Target, an alpha/beta fold hydrolase from Mammaliicoccus sciuri (possibly just one domain): MHSNELKGIFNATGANIYYESKGNGENLLLIHAGIVDSRMWDNEFNLLSEKYRVVRFDLPGFGLSDFTEGSYNYNLIINELLIHLDIHHTHILAASFGGKIALDFYLEKPCKVSEFSAFVSSYKWLECIYFLTKL

Starting binder, a 118-residue nanobody: EVQLVESGGGLVQPGGSLRLSCTASGMISGIIMMGWYRQAPGNQRELAATIDSFGYTAYADSVKGRFTISRDKNTVYLQMNSLKPEDTAVYYCHLMLFRSSSIIDFYWGQGTQVTVSS

In silico complex, binder last:
Amino acid sequence: MHSNELKGIFNATGANIYYESKGNGENLLLIHAGIVDSRMWDNEFNLLSEKYRVVRFDLPGFGLSDFTEGSYNYNLIINELLIHLDIHHTHILAASFGGKIALDFYLEKPCKVSEFSAFVSSYKWLECIYFLTKL
Amino acid sequence: EVQLVESGGGLVQPGGSLRLSCTASGMISGIIMMGWYRQAPGNQRELAATIDSFGYTAYADSVKGRFTISRDKNTVYLQMNSLKPEDTAVYYCHLMLFRSSSIIDFYWGQGTQVTVSS
Repeated sequence: MHSNELKGIFNATGANIYYESKGNGENLLLIHAGIVDSRMWDNEFNLLSEKYRVVRFDLPGFGLSDFTEGSYNYNLIINELLIHLDIHHTHILAASFGGKIALDFYLEKPCKVSEFSAFVSSYKWLECIYFLTKL
Repeated sequence: EVQLVESGGGLVQPGGSLRLSCTASGMISGIIMMGWYRQAPGNQRELAATIDSFGYTAYADSVKGRFTISRDKNTVYLQMNSLKPEDTAVYYCHLMLFRSSSIIDFYWGQGTQVTVSS
């Protein structure tokens, strides 16, 4: 198998975060929906790693990441993940709850986000991240 | 300041049913999701069922078709049918909510024991 897969756990502001990286090229960060974990991206992780350096991770409280009761600042966690991986700019692909996280990160750190696409199940009352298709 | 109160666990024979409930009280705003995780002896805590603020649900493969999660405001329920010995575990209620735009708070219940044995 030609592609390499890197897996690890790193500590971000007191929370242990599980991540995986695969592929080479421009960076692509995958942010999972709130009812699952990073494994929702299994197909995309493998497919997109043929063109991108794809990173996926488990948000705090999901999968193999820290789920201790407490408060977590996702902007800091994502920023520290990118620093840990020496990523200065990245595309983001996100789903549902992950789209909200991605948008908040983009609004705080716009210089680190090259392009942004999100799949959002938008209901009711809240502004939601609309599906943005970028090529 | 947020409290989770669980109920509904117990001892049941294989094939039986139980209904778990969990109510969140305190300063509740911005519920992202509620759900149930379970931990069998010697294992890590794992997802059983979850429901988000939009009503979408997810289930572990091992419980699909037998467990049904539902939510009424700050209370989440887990209907567990056709219980098997493999379902024996401590079931923990889980609450995730926004404290602010980038800060998310996690809360866990104390756990309720479900034991399936003859």

The site combines a target strand (G70 to N73), helical residues including Y74, F97 and K100, and loops carrying I35, P60 to F62, and F67 to E69. The binder's CDR3 pairs with the strand through backbone hydrogen bonds, while CDR1 and CDR2 reach the target's I35. Numbering is sequential along each chain, without antibody conventions.

Every structure and outcome here is a computed prediction, untested by experiment. Each variant is compared with the parent sequence, meaning the best design so far, and replacements always refer to the binder.

## Variant 1: position 52

Q: D52, in CDR2, rests against the target's I35. Is the D52E variant going to bind worse?

A: No, it is predicted to bind about equally, and the parent sequence stays. The longer glutamate touches the target's W125 instead, apparently trading one contact for another of similar value.

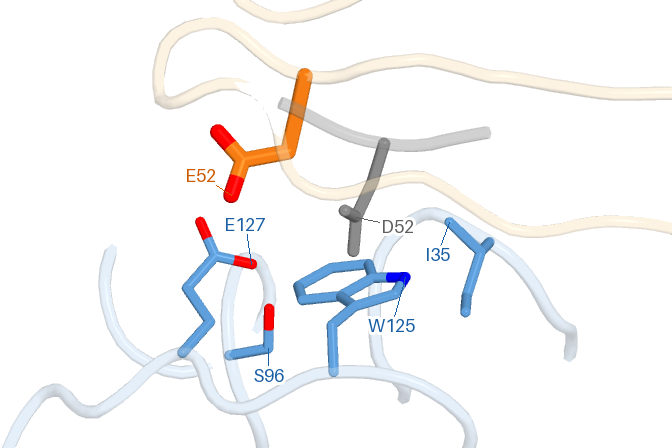
D52E near target I35 and W125, with the old side chain gray, the new one orange and target residues blue. Throughout, dashed lines are the polar contacts of just the one model drawn; the text follows the consensus of the predictions, so the two can differ.

## Variant 2: position 104

Q: I104, in CDR3, pairs its backbone with target Y72 and packs against target Y74 and F97. Does I104T leave affinity intact?

A: No, predicted affinity drops, and the binder has no reliable placement. Threonine keeps the branched shape, but its hydroxyl probably suits these aromatic neighbors poorly.

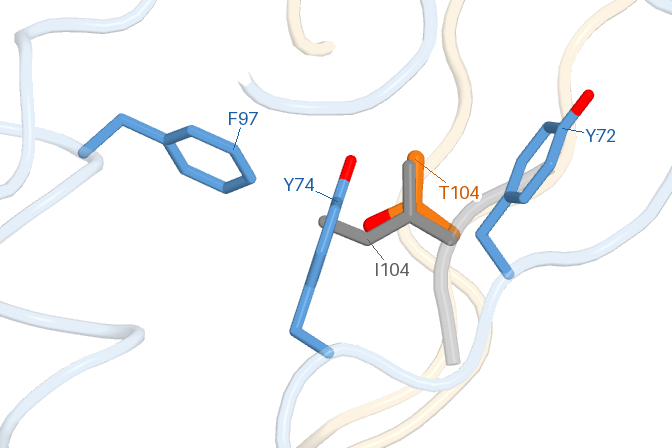
I104T with target Y72, Y74 and F97.

## Variant 3: CDR1 and CDR2

Q: M33 in CDR1 touches target G34, I35 and F62. In CDR2, Y56 meets target Y123 and A58 meets target I35. Would M33A/Y56D/A58L bind less well than the parent sequence?

A: Yes, less well in the prediction, which settles on no dependable pose. Lost packing at 33, a new charge at 56 or extra bulk at 58 could each contribute.

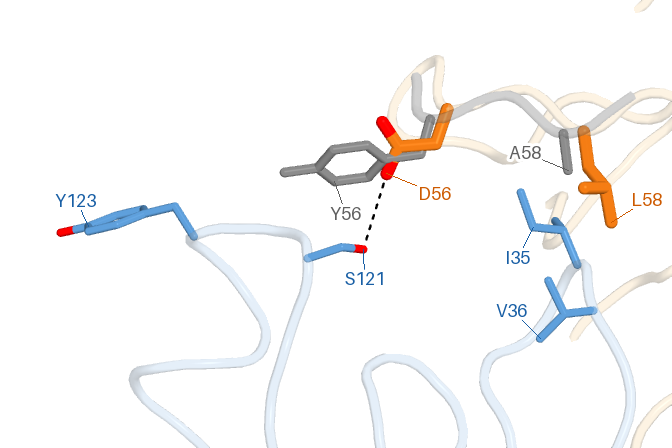
Y56D/A58L with target I35, V36 and Y123.

## Variant 4: position 106

Q: F106, in CDR3, lies against target P60, G61 and Y72 and pairs its backbone with target G70. In what direction, if any, would F106V move binding?

A: Upward, by prediction, and this becomes the parent sequence. V106 keeps the backbone bond and packs against target E69 and Y72. Binder M96 now reaches target G61, although M33 loses some packing and S101 a hydrogen bond. Valine branches at its beta carbon, which favors strand geometry, and its smaller size may let CDR3 settle better.

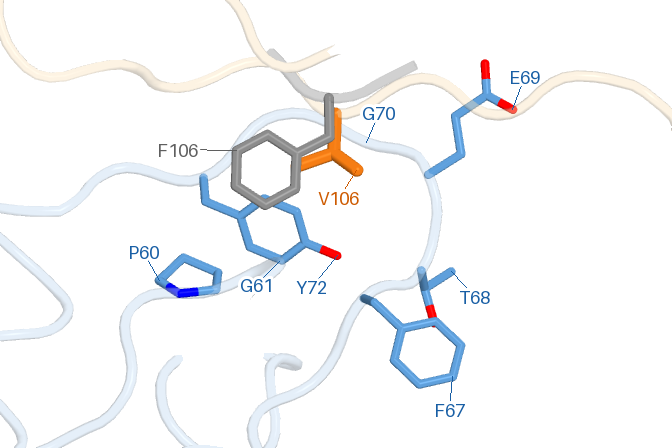
F106V with target P60, G61, E69, G70 and Y72.

## Variant 5: position 56

Q: Y56 now only grazes target I35. How does Y56I rate as a modification to binding?

A: Neutral, most likely, so the parent sequence is kept. In the model, isoleucine makes the same glancing contact, suggesting that the aromatic ring contributes little here.

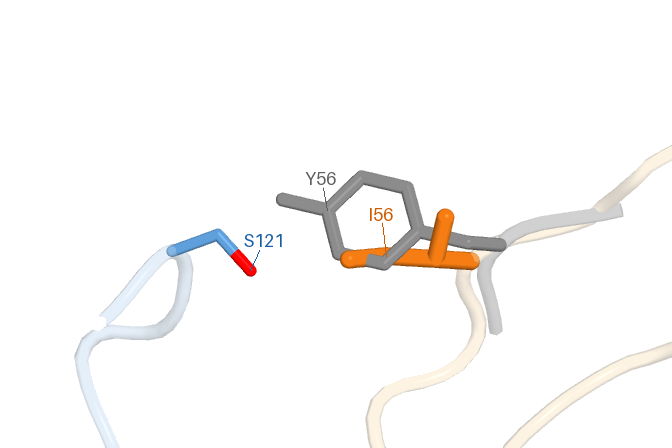
Y56I with target S121.

## Variant 6: position 104

Q: I104 currently pairs with target Y72 and packs against target Y74. Is the I104V variant going to bind worse?

A: No, it is predicted to bind better and becomes the parent sequence. Valine keeps both contacts. Binder S101 regains its hydrogen bond to target K100, while binder F98 and S102 give up packing on target Y74. Shedding one carbon may ease the fit while preserving a nonpolar, branched side chain.

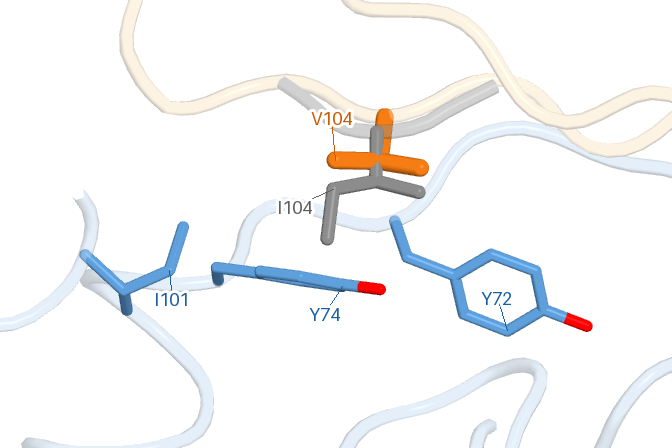
I104V with target Y72, Y74 and I101.

## Variant 7: positions 56, 58 and 106

Q: Y56 skims target I35 and K124, A58 touches target I35, and V106 meets target G70 and Y72. Does Y56D/A58L/V106F leave affinity intact?

A: No, computed affinity drops. D56 remains peripheral and L58 still touches target I35. F106 returns to target P60 and G61, and binder M96 loses its G61 contact. This reverses an earlier gain, a plausible cause, though the CDR2 replacements may share responsibility.

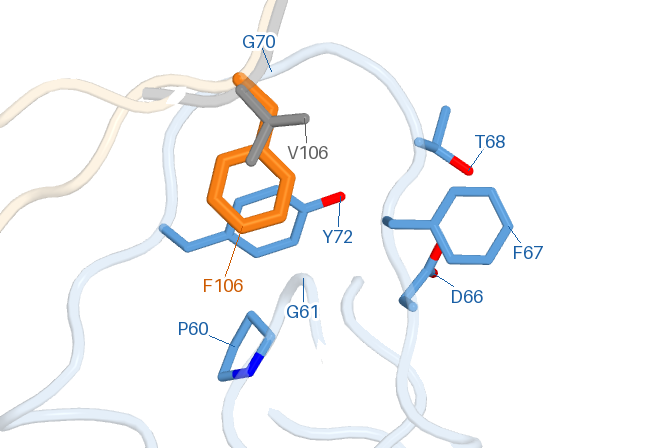
V106F with target P60, G61, G70 and Y72.

## Variant 8: positions 52, 54 and 106

Q: D52 contacts target I35, F54 in CDR2 has no consistent partner, and V106 sits at target G70 and Y72. Would D52N/F54I/V106F bind less well than the parent sequence?

A: Yes, far less well in the prediction. N52 hardly reaches target I35, binder T50 loses it, and I54 finds no partner. F106 spreads over target P60, G61 and F67, while binder M96 loses target G61 and binder F98 loses target I101. The ring's extra contacts may come at its neighbors' expense, though its share of the decline is unclear.

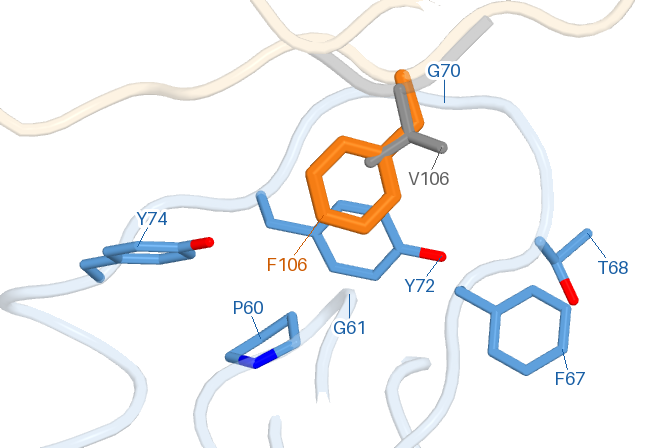
V106F with target P60, G61, F67 and Y72.

## Variant 9: along CDR3

Q: M96 packs against target G61 and F62, S101 has a backbone hydrogen bond with target K100, and I103 touches target N73. Which way, if any, would M96I/S101F/I103Y move binding?

A: Downward, in the model. F101 reaches target D104, and Y103 adds packing on target Y72 and a hydrogen bond to target N73. However, the K100 bond disappears, I96 keeps only F62, and binder F98 loses target I101. The new contacts apparently fail to make up for those lost.

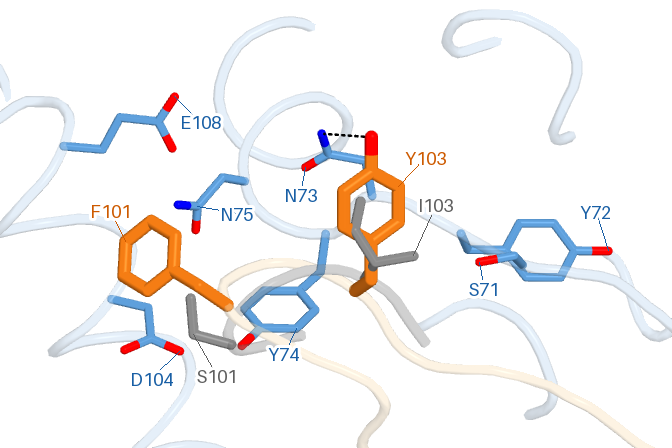
S101F/I103Y with target Y72, N73 and D104.

## Variant 10: positions 56, 57 and 106

Q: Y56 and T57 both brush target I35, and V106 pairs with target G70 beside Y72. How does Y56D/T57Y/V106D rate for binding?

A: Most likely very harmful, with no trustworthy pose predicted. Aspartate favors strands poorly and would put a negative charge near target E69. That makes V106D a suspect, though it is not tested alone.

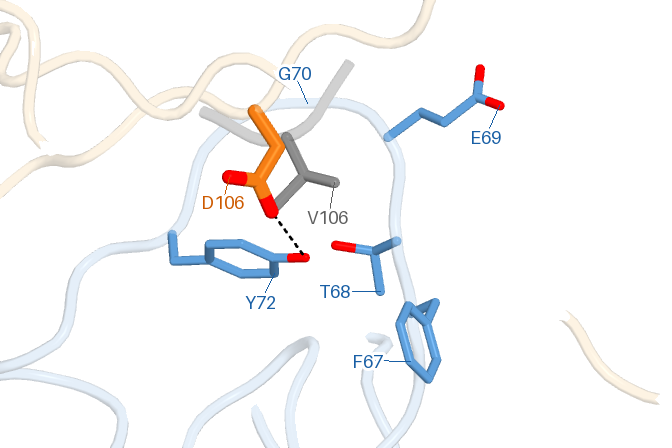
V106D with target E69, G70 and Y72.

## Variant 11: position 104

Q: V104 pairs with target Y72 and leans on target Y74. Is the V104Q variant going to bind worse?

A: Yes, predicted binding is much worse, and the pose becomes uncertain. Glutamine is longer, polar and unbranched at the beta carbon. Together with threonine, it suggests that this aromatic patch is unfriendly to polar groups.

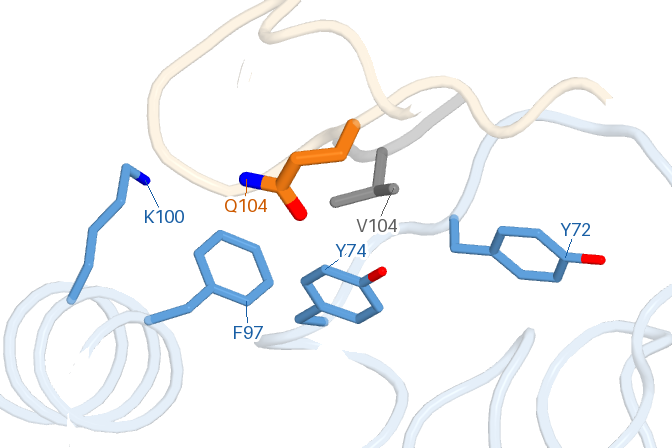
V104Q with target Y72, Y74, F97 and K100.

## Variant 12: position 104

Q: Starting again from V104, against target Y72 and Y74, does V104F leave affinity intact?

A: No, predicted affinity falls sharply. F104 keeps both contacts and adds target F97, but binder F98 loses that same residue. Binder D52 and M96 also lose target I35 and G61, respectively. The ring probably crowds its neighbors, so being nonpolar appears insufficient without being small.

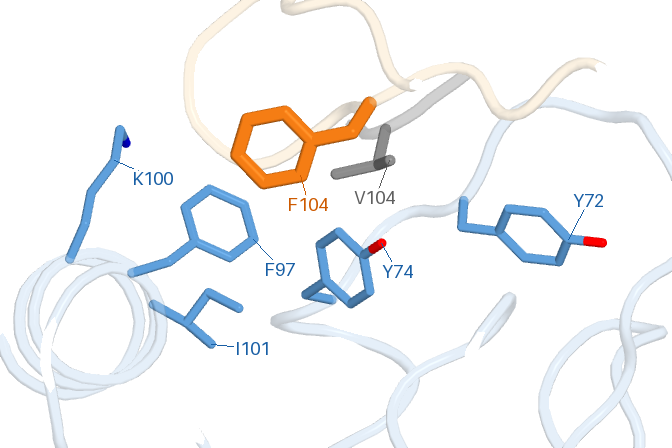
V104F with target Y72, Y74 and F97.

## Variant 13: positions 56, 58 and 99

Q: Y56 grazes target I35 and K124, A58 packs against target I35, and R99 in CDR3 just reaches target S71. Would Y56N/A58K/R99S bind less well than the parent sequence?

A: Yes, far less well by prediction, and without a reliable pose. A58K replaces the firmest contact of the three, putting a long, charged side chain beside a hydrophobic one. It may be responsible, but the effects cannot be separated.

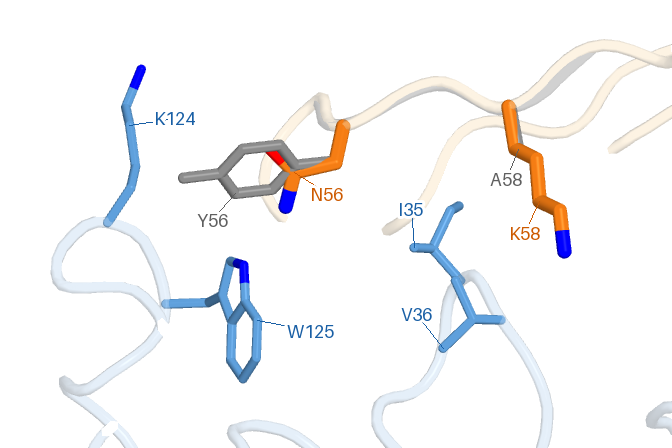
Y56N/A58K, laid onto the parent sequence's pose, with target I35, V36, K124 and W125.

## Variant 14: positions 56, 98 and 103

Q: Y56 is still peripheral, F98 in CDR3 packs against target F97, K100 and I101, and I103 touches target N73. In what direction, if any, would Y56L/F98M/I103R move binding?

A: Downward, as modelled. L56 packs against target I35, and R103 trades N73 for a hydrogen bond to target S71. M98 retains only target F97, and binder S101 loses its bond to target K100. Flexible methionine may cover this helical surface less effectively than a flat ring.

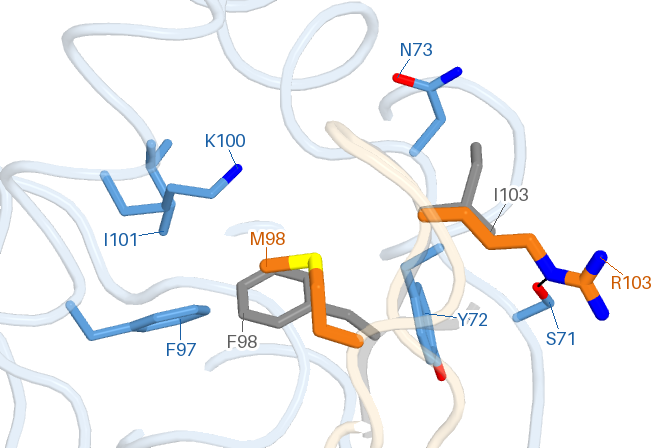
F98M/I103R with target S71, N73, F97, K100 and I101.

## Variant 15: positions 51, 96 and 103

Q: I51 in CDR2 skims target I35, M96 spans target G61 and F62, and I103 meets target N73. How does I51V/M96L/I103L rate for binding?

A: Most likely very harmful, according to the prediction. L103 keeps its contact, but V51 has no steady partner, L96 misses target G61, and binder M33 loses target F62. New hydrogen bonds from binder T50 and S102 do not compensate. Like isoleucine earlier, leucine at 96 may lack methionine's reach.

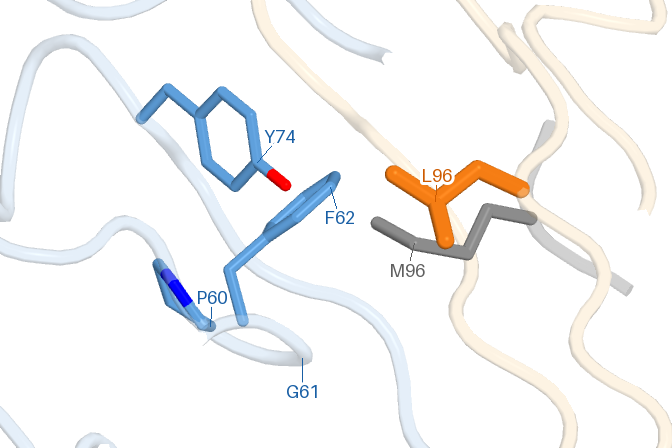
M96L with target P60, G61 and F62.

## Variant 16: CDR1 and CDR2

Q: M33 touches target I35 and F62, F54 has no regular partner, and Y56 brushes target I35 and K124. Is M33Q/F54D/Y56N going to bind worse?

A: No, it is predicted to bind better and becomes the parent sequence. Q33 keeps target F62, D54 has no steady contact, and N56 only grazes target I35. These contacts do not explain the gain. They do show that Y56N, also present in variant 13, can be accommodated.

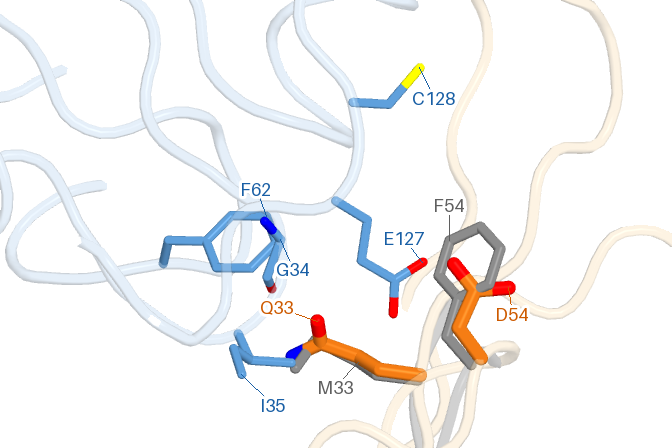
M33Q/F54D with target G34, I35, F62 and E127.

## Variant 17: along CDR3

Q: S101 and D105 hydrogen-bond to target K100 and S71, respectively, and V106 meets target G70 and Y72. Does S101D/D105G/V106R leave affinity intact?

A: No, predicted affinity drops steeply, and no convincing pose emerges. Glycine removes a hydrogen-bonding side chain and may loosen the strand, while arginine puts bulk and charge where valine fits. Any of the three replacements could contribute.

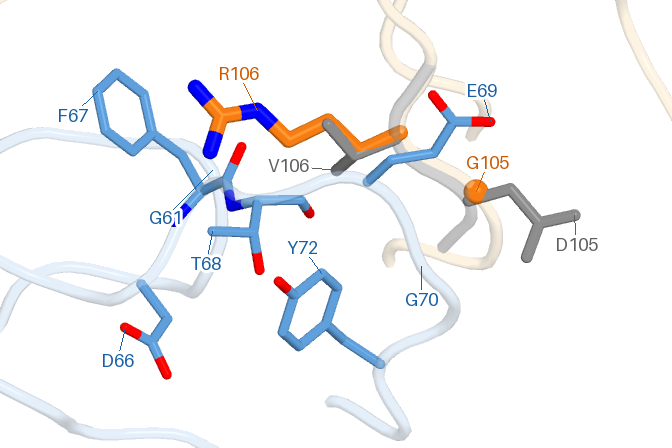
D105G/V106R, laid onto the parent sequence's pose, with target F67, E69, G70 and Y72.

## Variant 18: positions 97, 100 and 106

Q: L97 and S100, both in CDR3, make no lasting target contact, while V106 pairs with target G70 and touches target Y72. Would L97R/S100T/V106I bind less well than the parent sequence?

A: No, it is predicted to bind better and is carried forward. R97 and T100 still lack steady partners. I106 keeps valine's contacts and adds target F67 and E69, although binder W108 loses a hydrogen bond to E69. Isoleucine plausibly extends the packing while retaining beta branching, but the credit belongs to the set.

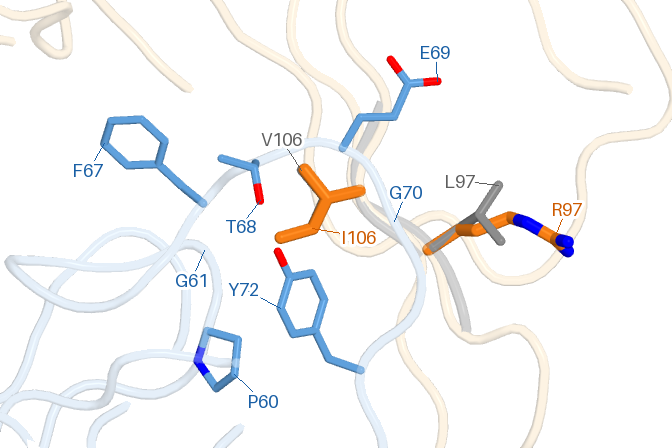
L97R/V106I with target F67, E69, G70 and Y72.

## What this target wants

The best design overall is variant 18: EVQLVESGGGLVQPGGSLRLSCTASGMISGIIQMGWYRQAPGNQRELAATIDSDGNTAYADSVKGRFTISRDKNTVYLQMNSLKPEDTAVYYCHLMRFRTSSIVDIYWGQGTQVTVSS

It carries M33Q/F54D/Y56N/L97R/S100T/I104V/F106I. It is predicted to bind far better than the starting binder, and its interface is modelled with confidence.

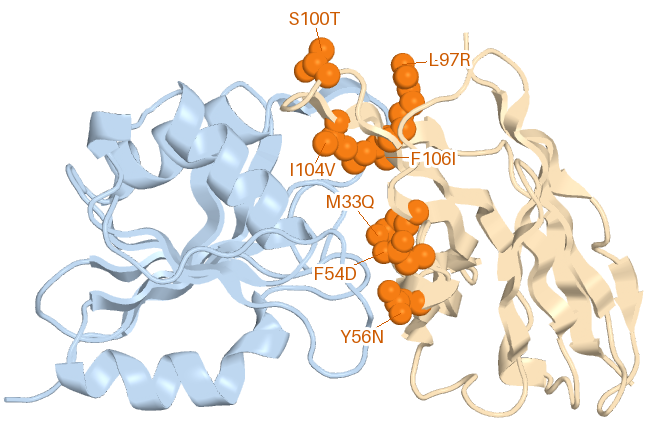
The final complex, with the target pale blue, the binder pale orange and side chains that differ from the start as orange spheres.

The predictions favor a CDR3 strand whose positions 102, 104 and 106 pair with the backbone of target Y74, Y72 and G70. Position 104 does best with valine, and worse with polar or bulky residues. Position 106 favors valine or isoleucine over phenylalanine, and charged residues there appear only in much poorer combinations.

Around that strand, the better designs keep binder M96 against target G61 and F62, F98 on the target's F97 helix, I103 on target N73, and D105 bonded to target S71. Framework W108 covers target F67 and E69. Binder Q33 packs against target F62 and, in the final model, hydrogen-bonds to the backbone of target I35, whose side chain is met by the modestly sized T50, D52 and A58. Evidence for these preferences is less direct, coming mostly from combined replacements.

Binder positions 54, 56, 97 and 100 make little contact and accept polar residues. At the core, the predictions favor compact side chains that preserve the strand pairing, and disfavor larger ones that gain contacts by displacing their neighbors.